# Mutations in a minibinder against a Streptomyces DUF1877 protein

The binder covered two adjoining surfaces of its target, a DUF1877 family protein from Streptomyces: a largely hydrophobic groove between β-strands, and a loop rich in aromatic and nonpolar residues.

Target sequence: MRRGPDHREDTRRWPALAPALDRAIQDPDWTLDFVEEVQDESEPALAEARHFSTYKVWDLLRFLLARTEFPVNVTHGEEPFAEEQDWEYGPSRYLRPERVRLAAEALRATSYVQLVRDVDHAELTSAEVYPLGWREPSTLEWGRPWCDDLKQFIEAAARSNDAMFVWLD

Starting binder, 79 residues: MNFEDMTNEEIVEYLKENPPKTRKERYAVEKELSKKLAPEEVMEVLMRADEELAEENGGDEDYYNPSQYALQYAFLPPL

Folding the sequences together gives this model.
């Protein structure tokens, strides 16, 4: 008769999330069910949320961060996940806990004011940054609250030593 | 289509009557709207049209919403 999970050798030497990440990579169906469950949770406060969306601001943030040689790909993730699945907008990716912590540290050293400094809104238009309509300097202010919320979300993940999944849907 | 002389409410009603059916068509609409509207307003108008159209069709999400092109994140918590 099979017993429940047992605790093998001292797992305190591994990051707290290592077993969960290893399972998630090996069992994409379990991970997709988890993601759907997290998305269906009633609206928790941002500090308690386990899911966050930048909505339509993601390409602006990608553009602004790219100008700084930001060390972590927070807008698209870094390692592929479930490449065999039919992702409508391309495969999802993930960030390992140490990359999440590095991203949180780098974001603390950055401000939205610094990110938009010396940015000419015409550059966004020329690069066709999604969504369109970057017609005047004030349009860049739309990104500020989304950037601030993303920073808070990533900081919470870092404090919990979590990995992060990143996808477009 | 030229949205220059339309209010946002008129644009929403137009889009409900003429919803873009592909990503390419939606991008063309976004491009025309961007000639007068800031990015936030373009998205608000399109999302309102999608939401109202879906609501009028009994919440049929397949009828309504290519505008979900949004970046998502989730924690992977400890077990």
């Amino acid at each position: 008769m099979r017993r429940g999970p047992d605790h093998r050798e001292d797992t305190r030497r591994w990051p707290a999330l290592a077993p969960a990440l290893d399972r998630a990579i090996q069992d994409p169906d379990w991970t997709l069910d988890f993601v759907e469950e997290v998305q269906d949770e009633s609206e928790p406060a941002l500090a308690e949320a386990r899911h966050f969306s930048t909505y339509k601001v993601w390409d602006l943030l990608r553009f602004l961060l790219a100008r700084t040689e930001f060390p972590v790909n927070v807008t698209h993730g870094e390692e592929p996940f479930a490449e065999e699945q039919d992702w409508e907008y391309g495969p999802s990716r993930y960030l390992r806990p140490e990359r999440v912590r590095l991203a949180a540290e780098a974001l603390r050293a950055t401000s939205y004011v610094q990110l938009v400094r010396d940015v000419d809104h015409a550059e966004l238009t020329s690069a066709e940054v999604y969504p369109l309509g970057w017609r005047e300097p004030s349009t860049l202010e739309w990104g500020r609250p989304w950037c601030d919320d993303l920073k808070q979300f990533i900081e919470a993940a870092a404090r919990s030593n979590d990995a992060m999944f990143v996808w477009l849907d | 289509m030229n949205f220059e002389d339309m209010t946002n409410e008129e644009i929403v009603e137009y889009l409900k009557e003429n919803p873009p059916k592909t990503r390419k068509e939606r991008y063309a609409v976004e491009k025309e709207l961007s000639k007068k509207l800031a990015p936030e307003e373009v998205m608000e108008v399109l999302m309102r049209a999608d939401e109202e159209l879906a609501e009028e069709n009994g919440g049929d999400e397949d009828y309504y919403n290519p505008s979900q092109y949004a970046l998502q994140y989730a924690f992977l918590p400890p077990l």

The binder's C-terminal strand paired with target R50–Y55 and A163–D169, while its second and third helices met target Y130–W142. Each trial mutated the baseline, the best design up to that point. All structures, gains, losses and ties were computed, not measured.

## The helices and the connecting loops

In trial 1, binding was evaluated for D62Y with Q68G, which was predicted to neither help nor hurt. In the loop before the strand, Y62 only grazed target Y89, and position 68 stayed marginal beside target K56. Neither mutation was kept.

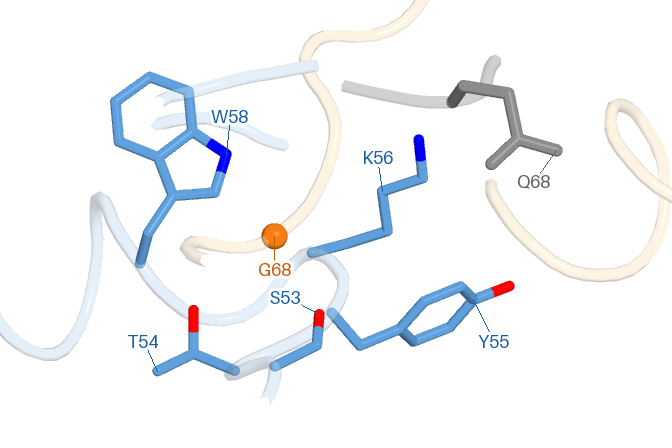
Q68G near target Y55, K56 and W58, with the old binder overlaid on the new pose, the old residue gray, the new orange and the target blue. Here and below, any dashes link polar atoms that lie close in one sampled model; only those that persist from model to model count as bonds in the text.

In trial 2, the predicted change in binding for M43R was a large decrease. In helix 3, M43 had rested against target K56 and P131. The rejected variant had no reliable pose, perhaps because arginine brought a bulky positive group next to that lysine.

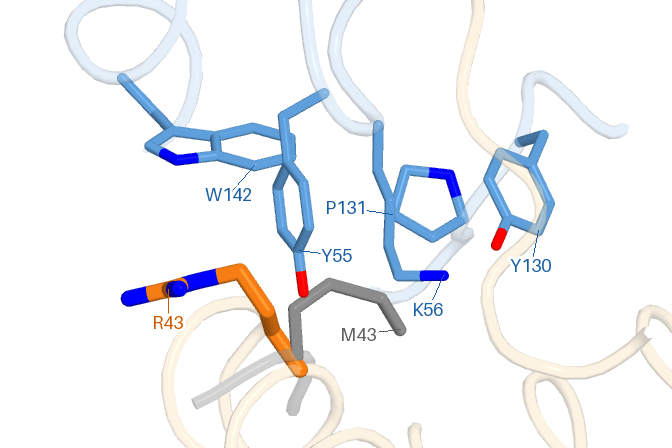
M43R beside target K56, P131 and W142.

When A38L, P39V and Y69K were introduced in trial 3, modelled binding improved. Just before helix 3, L38 lay against target R135, E136 and T139, where alanine had made little contact. V39 added a backbone hydrogen bond to target G133, plausibly through the amide hydrogen that proline lacks, while K69 lost most of the tyrosine's packing. The three entered the baseline together, their contributions unresolved.

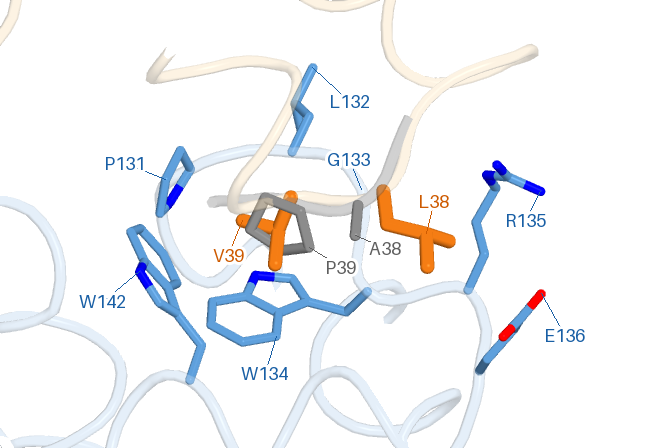
P39V and A38L against target P131–E136 and W142.

## The strand and its groove

Introducing Q68H, Y73R and F75Q in trial 4 sharply lowered predicted affinity. Binder Y73 had nestled among target F52, L150, F153 and M164, and binder F75 against target F153 and A157. No dependable pose remained, probably because charged and polar groups suited this nonpolar lining poorly. The set was discarded.

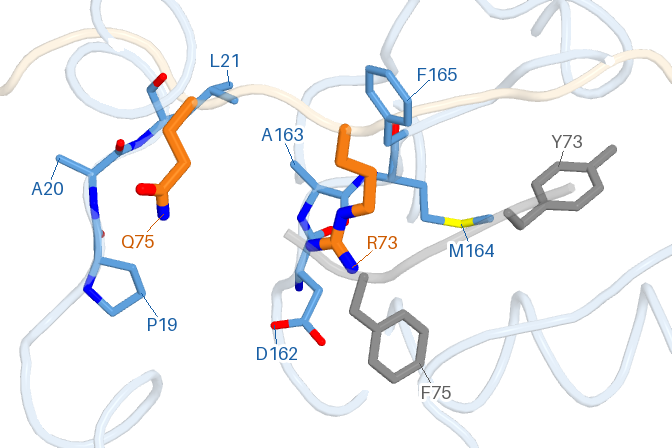
Y73R and F75Q overlaid on the earlier pose, with target P19–L21 and D162–F165.

In trial 5, P77Y left the design a weaker predicted binder. The proline's contact with target W14 gave way to a backbone hydrogen bond to target D162, and binder L76 lost its pairing with target A163, suggesting a loosened strand end. Proline stayed.

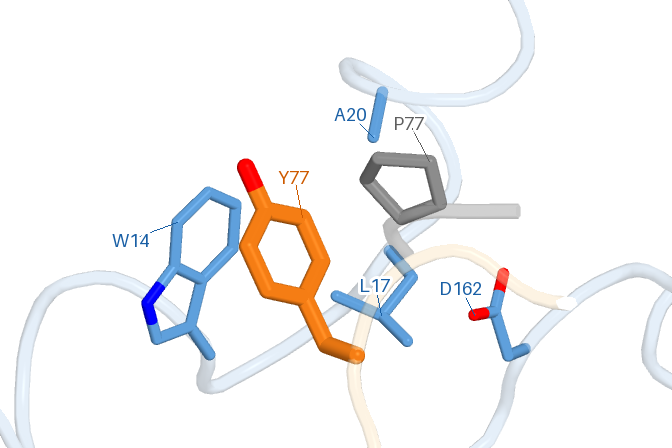
P77Y near target W14 and D162, with the old binder overlaid on the new pose.

Trial 6 evaluated F75M, which made little difference to computed binding and was not adopted. Methionine preserved the backbone pairing with target R50 and the packing against target F153, A156 and A157, so an aromatic ring appeared unnecessary at this site.

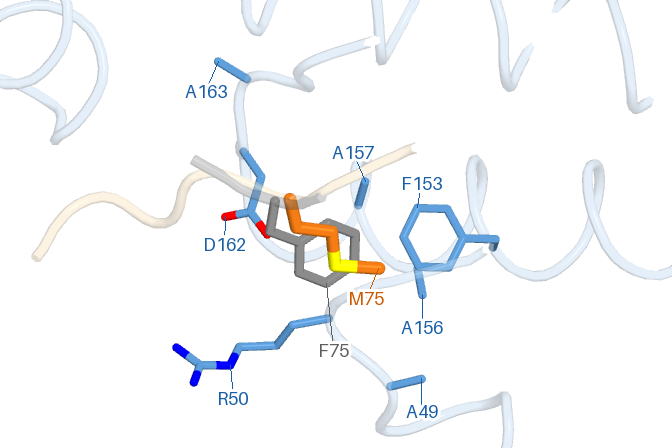
F75M among target R50, F153 and A157.

In trial 7, the computed effect of K35R with P77N was a decrease in binding. Position 35, in helix 2, still only brushed target R135. Like tyrosine before it, N77 exchanged target W14 for D162, so lost nonpolar contact may have contributed. The pair was dropped.

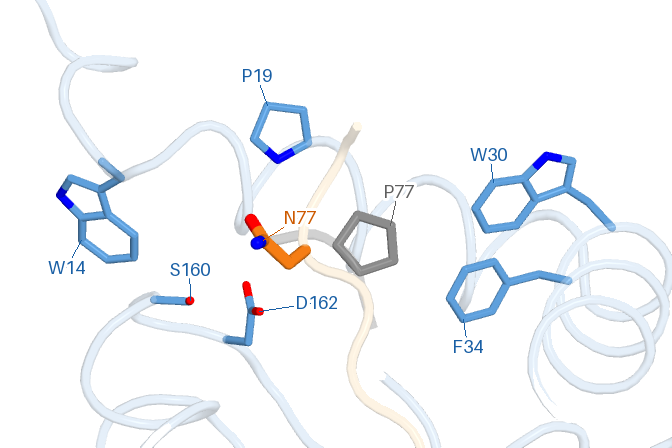
P77N with target W14, F34 and D162.

When M43A and L71D were introduced in trial 8, predicted binding improved. The smaller A43 still met target K56 and W142, while binder V42 and M47 gained contacts with target P131 and K56, respectively. D71 gave up leucine's nonpolar site by target W58 and L168 and hydrogen-bonded to target H51 and S53, despite the like charge of target D169 nearby. Its backbone now paired with target W167, suggesting that the strand had slipped by one residue. Both mutations were carried forward.

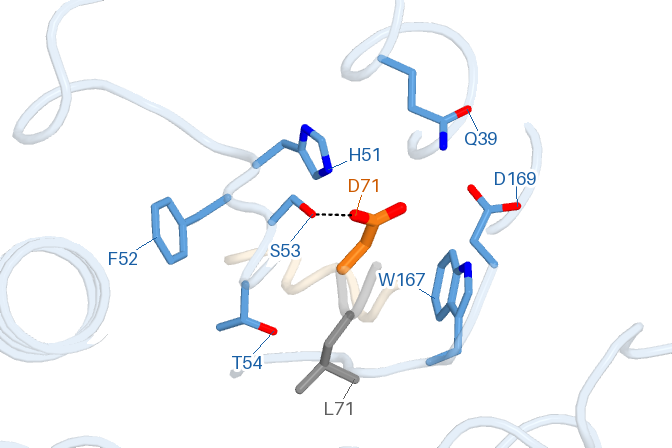
L71D beside target H51, S53, W167 and D169.

Introducing L38A, S67A and F75H in trial 9 greatly reduced expected affinity. A38 lost most of its packing around target R135, and A67 lost a backbone hydrogen bond to target Y89. Position 75 moved from target F34 and F165 to the site by target F153, gaining a hydrogen bond to target D162. No single cause could be isolated, and the baseline stood.

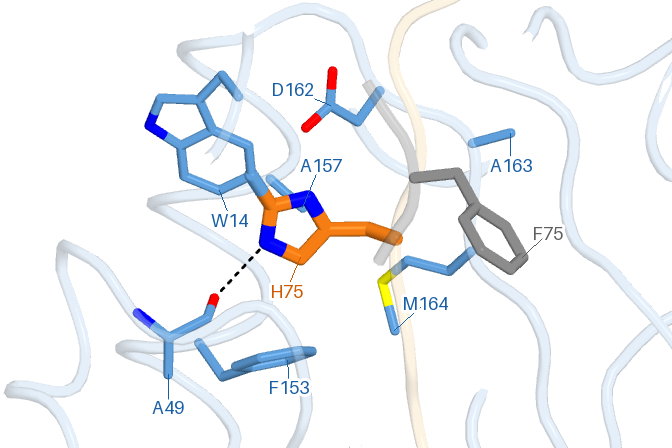
F75H among target A49, F153, D162 and M164.

## The target loop and the entry to the groove

In trial 10, E30D, K31E and Y64P left a far weaker predicted binder, which was set aside. E30 had leaned on target Y130, whereas K31 and Y64 had only skimmed target L132 and E88, respectively. The variant could not be placed reliably, leaving the cause uncertain.

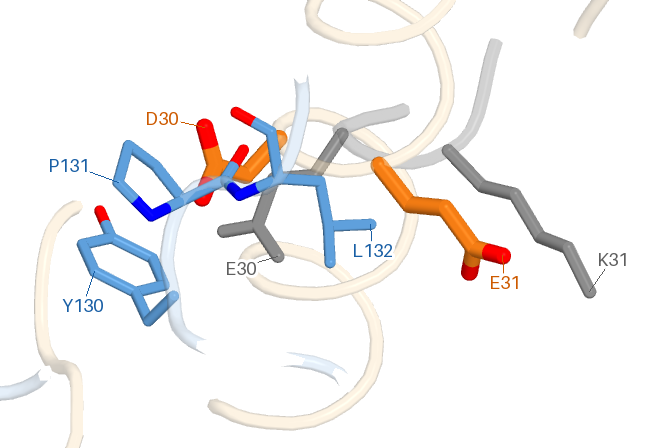
E30D and K31E overlaid on the earlier pose, beside target Y130–L132.

Binding was evaluated for K69V in trial 11 and was predicted to stay about level. Lysine had contacted target Y55 and paired with the backbone of target D169. Valine made only glancing contacts, suggesting that those interactions were dispensable. The baseline retained lysine.

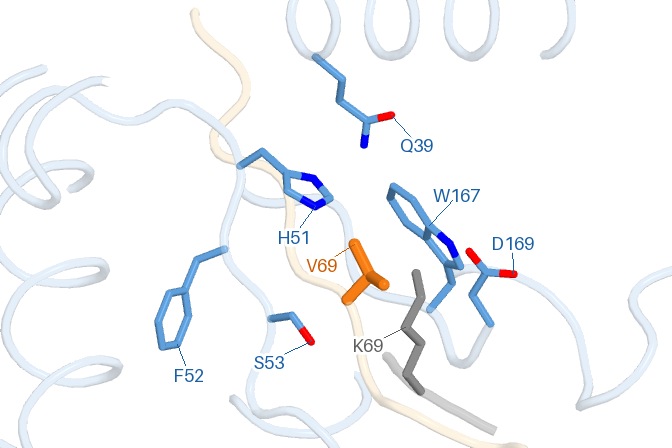
K69V near target S53, W167 and D169, with the old binder overlaid on the new pose.

In trial 12, the predicted change for E30D alone was a decrease in binding, and glutamate was kept. Both residues touched target Y130, so the contacts did not explain the loss. With charge unchanged, aspartate's shorter reach was a possible cause.

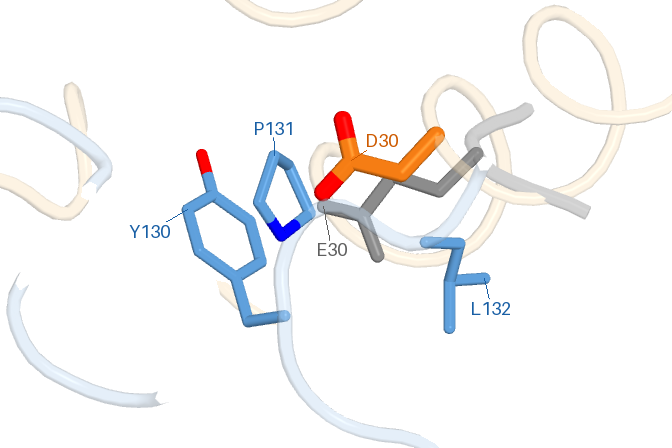
E30D beside target Y130, P131 and L132.

When L38H was introduced in trial 13, modelled binding declined. Histidine kept leucine's neighbours and added a hydrogen bond to target E136. However, binder K36 and L37 lost backbone hydrogen bonds to target R135, while binder K35 gained one. Leucine, which was retained, may have seated this turn better.

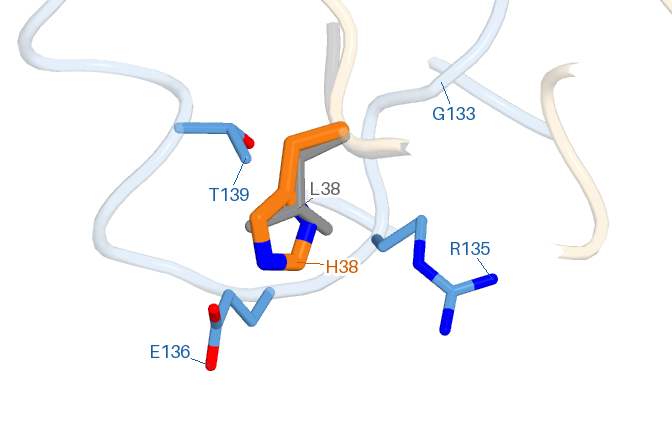
L38H against target R135, E136 and T139.

## Along the strand and its flanking loop

In trial 14, P77L made the design a stronger predicted binder and joined the baseline. Proline by then scarcely reached the target, whereas leucine lay against target F34 and F165 and paired with the backbone of target A163. Binder F75 had held that site, implying another shift in strand register. A free backbone amide combined with an aliphatic side chain probably suited it, although tyrosine and asparagine had been tried only in an earlier register.

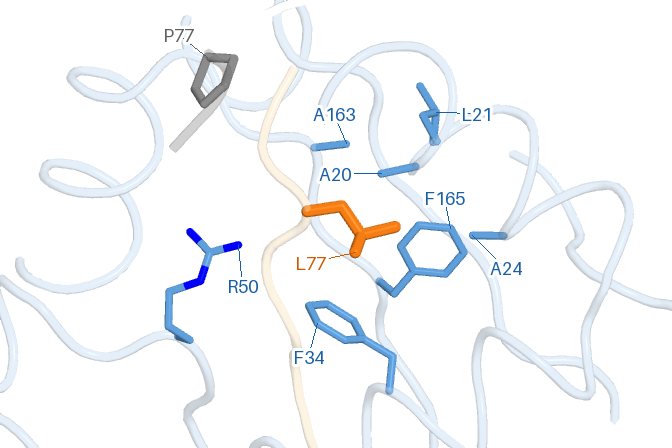
P77L near target F34, A163 and F165, with the old binder overlaid on the new pose.

Trial 15 evaluated K69Y, which had no clear effect on computed binding and was not kept. Lysine's packing against target D169 gave way to light contacts with target K56, Y130 and D169, again suggesting a tolerant position.

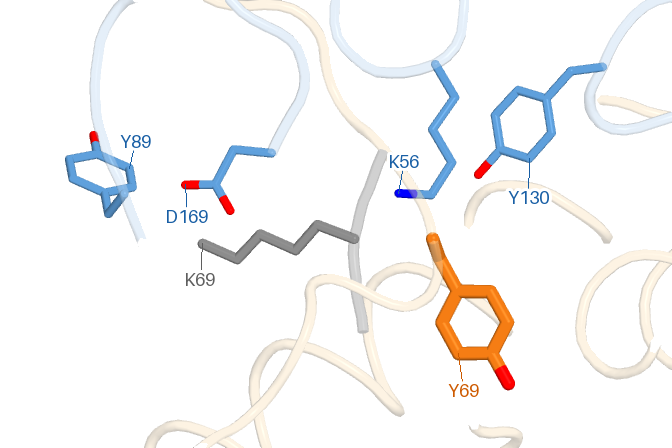
K69Y near target K56, Y130 and D169.

In trial 16, the predicted effect of A74I was an increase in binding, and it was adopted. Isoleucine kept alanine's backbone pairing with target F52 and its contacts with target F153 and M164, presumably filling that hydrophobic pocket more completely. Elsewhere, binder K69 gained a salt bridge with target D169, while binder Y27 lost a hydrogen bond to target E128.

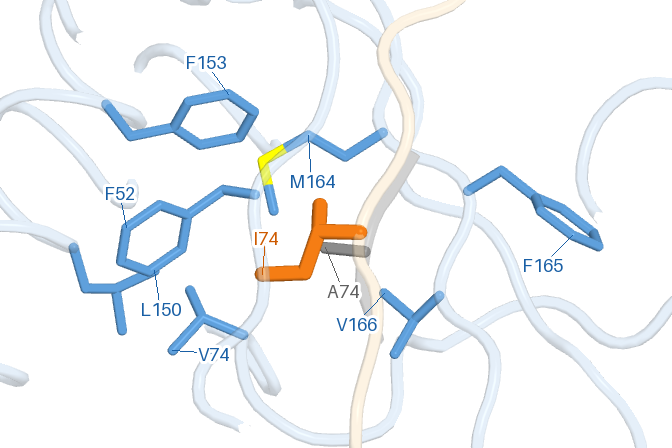
A74I among target F52, L150, F153 and M164.

## The whole interface

The best design carried A38L, P39V, M43A, Y69K, L71D, A74I and P77L. It was predicted to bind far better than the start, with a confidently modelled interface.

Final binder: MNFEDMTNEEIVEYLKENPPKTRKERYAVEKELSKKLLVEEVAEVLMRADEELAEENGGDEDYYNPSQKADQYIFLLPL

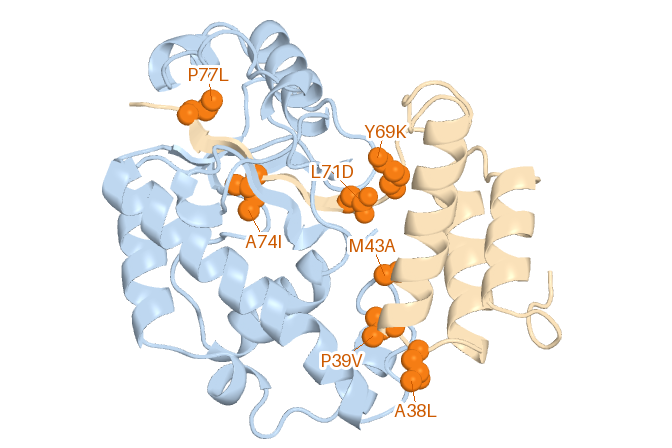
The final complex, with the target pale blue, the binder pale orange and side chains that differ from the start as orange spheres.

The predictions favored a strand paired with both edges of the groove, with nonpolar I74 and L76 against target F153, and Y73, F75 and L77 over target W167 and F165. Polar residues suited its entry, where Q72 hydrogen-bonded to target T54 and D71 formed a salt bridge with target K56. Because the register could shift, the site a side chain occupied appeared to matter more than its number.

At the target loop, the predictions favored glutamate at binder position 30, leucine at 38 and, as parts of combined mutations, valine at 39 and alanine at 43. Position 69 tolerated variety. They disfavored arginine at 43, aspartate at 30, histidine at 38 and, in the original register, tyrosine at 77, along with combinations that put charged or polar side chains in the groove's hydrophobic sites.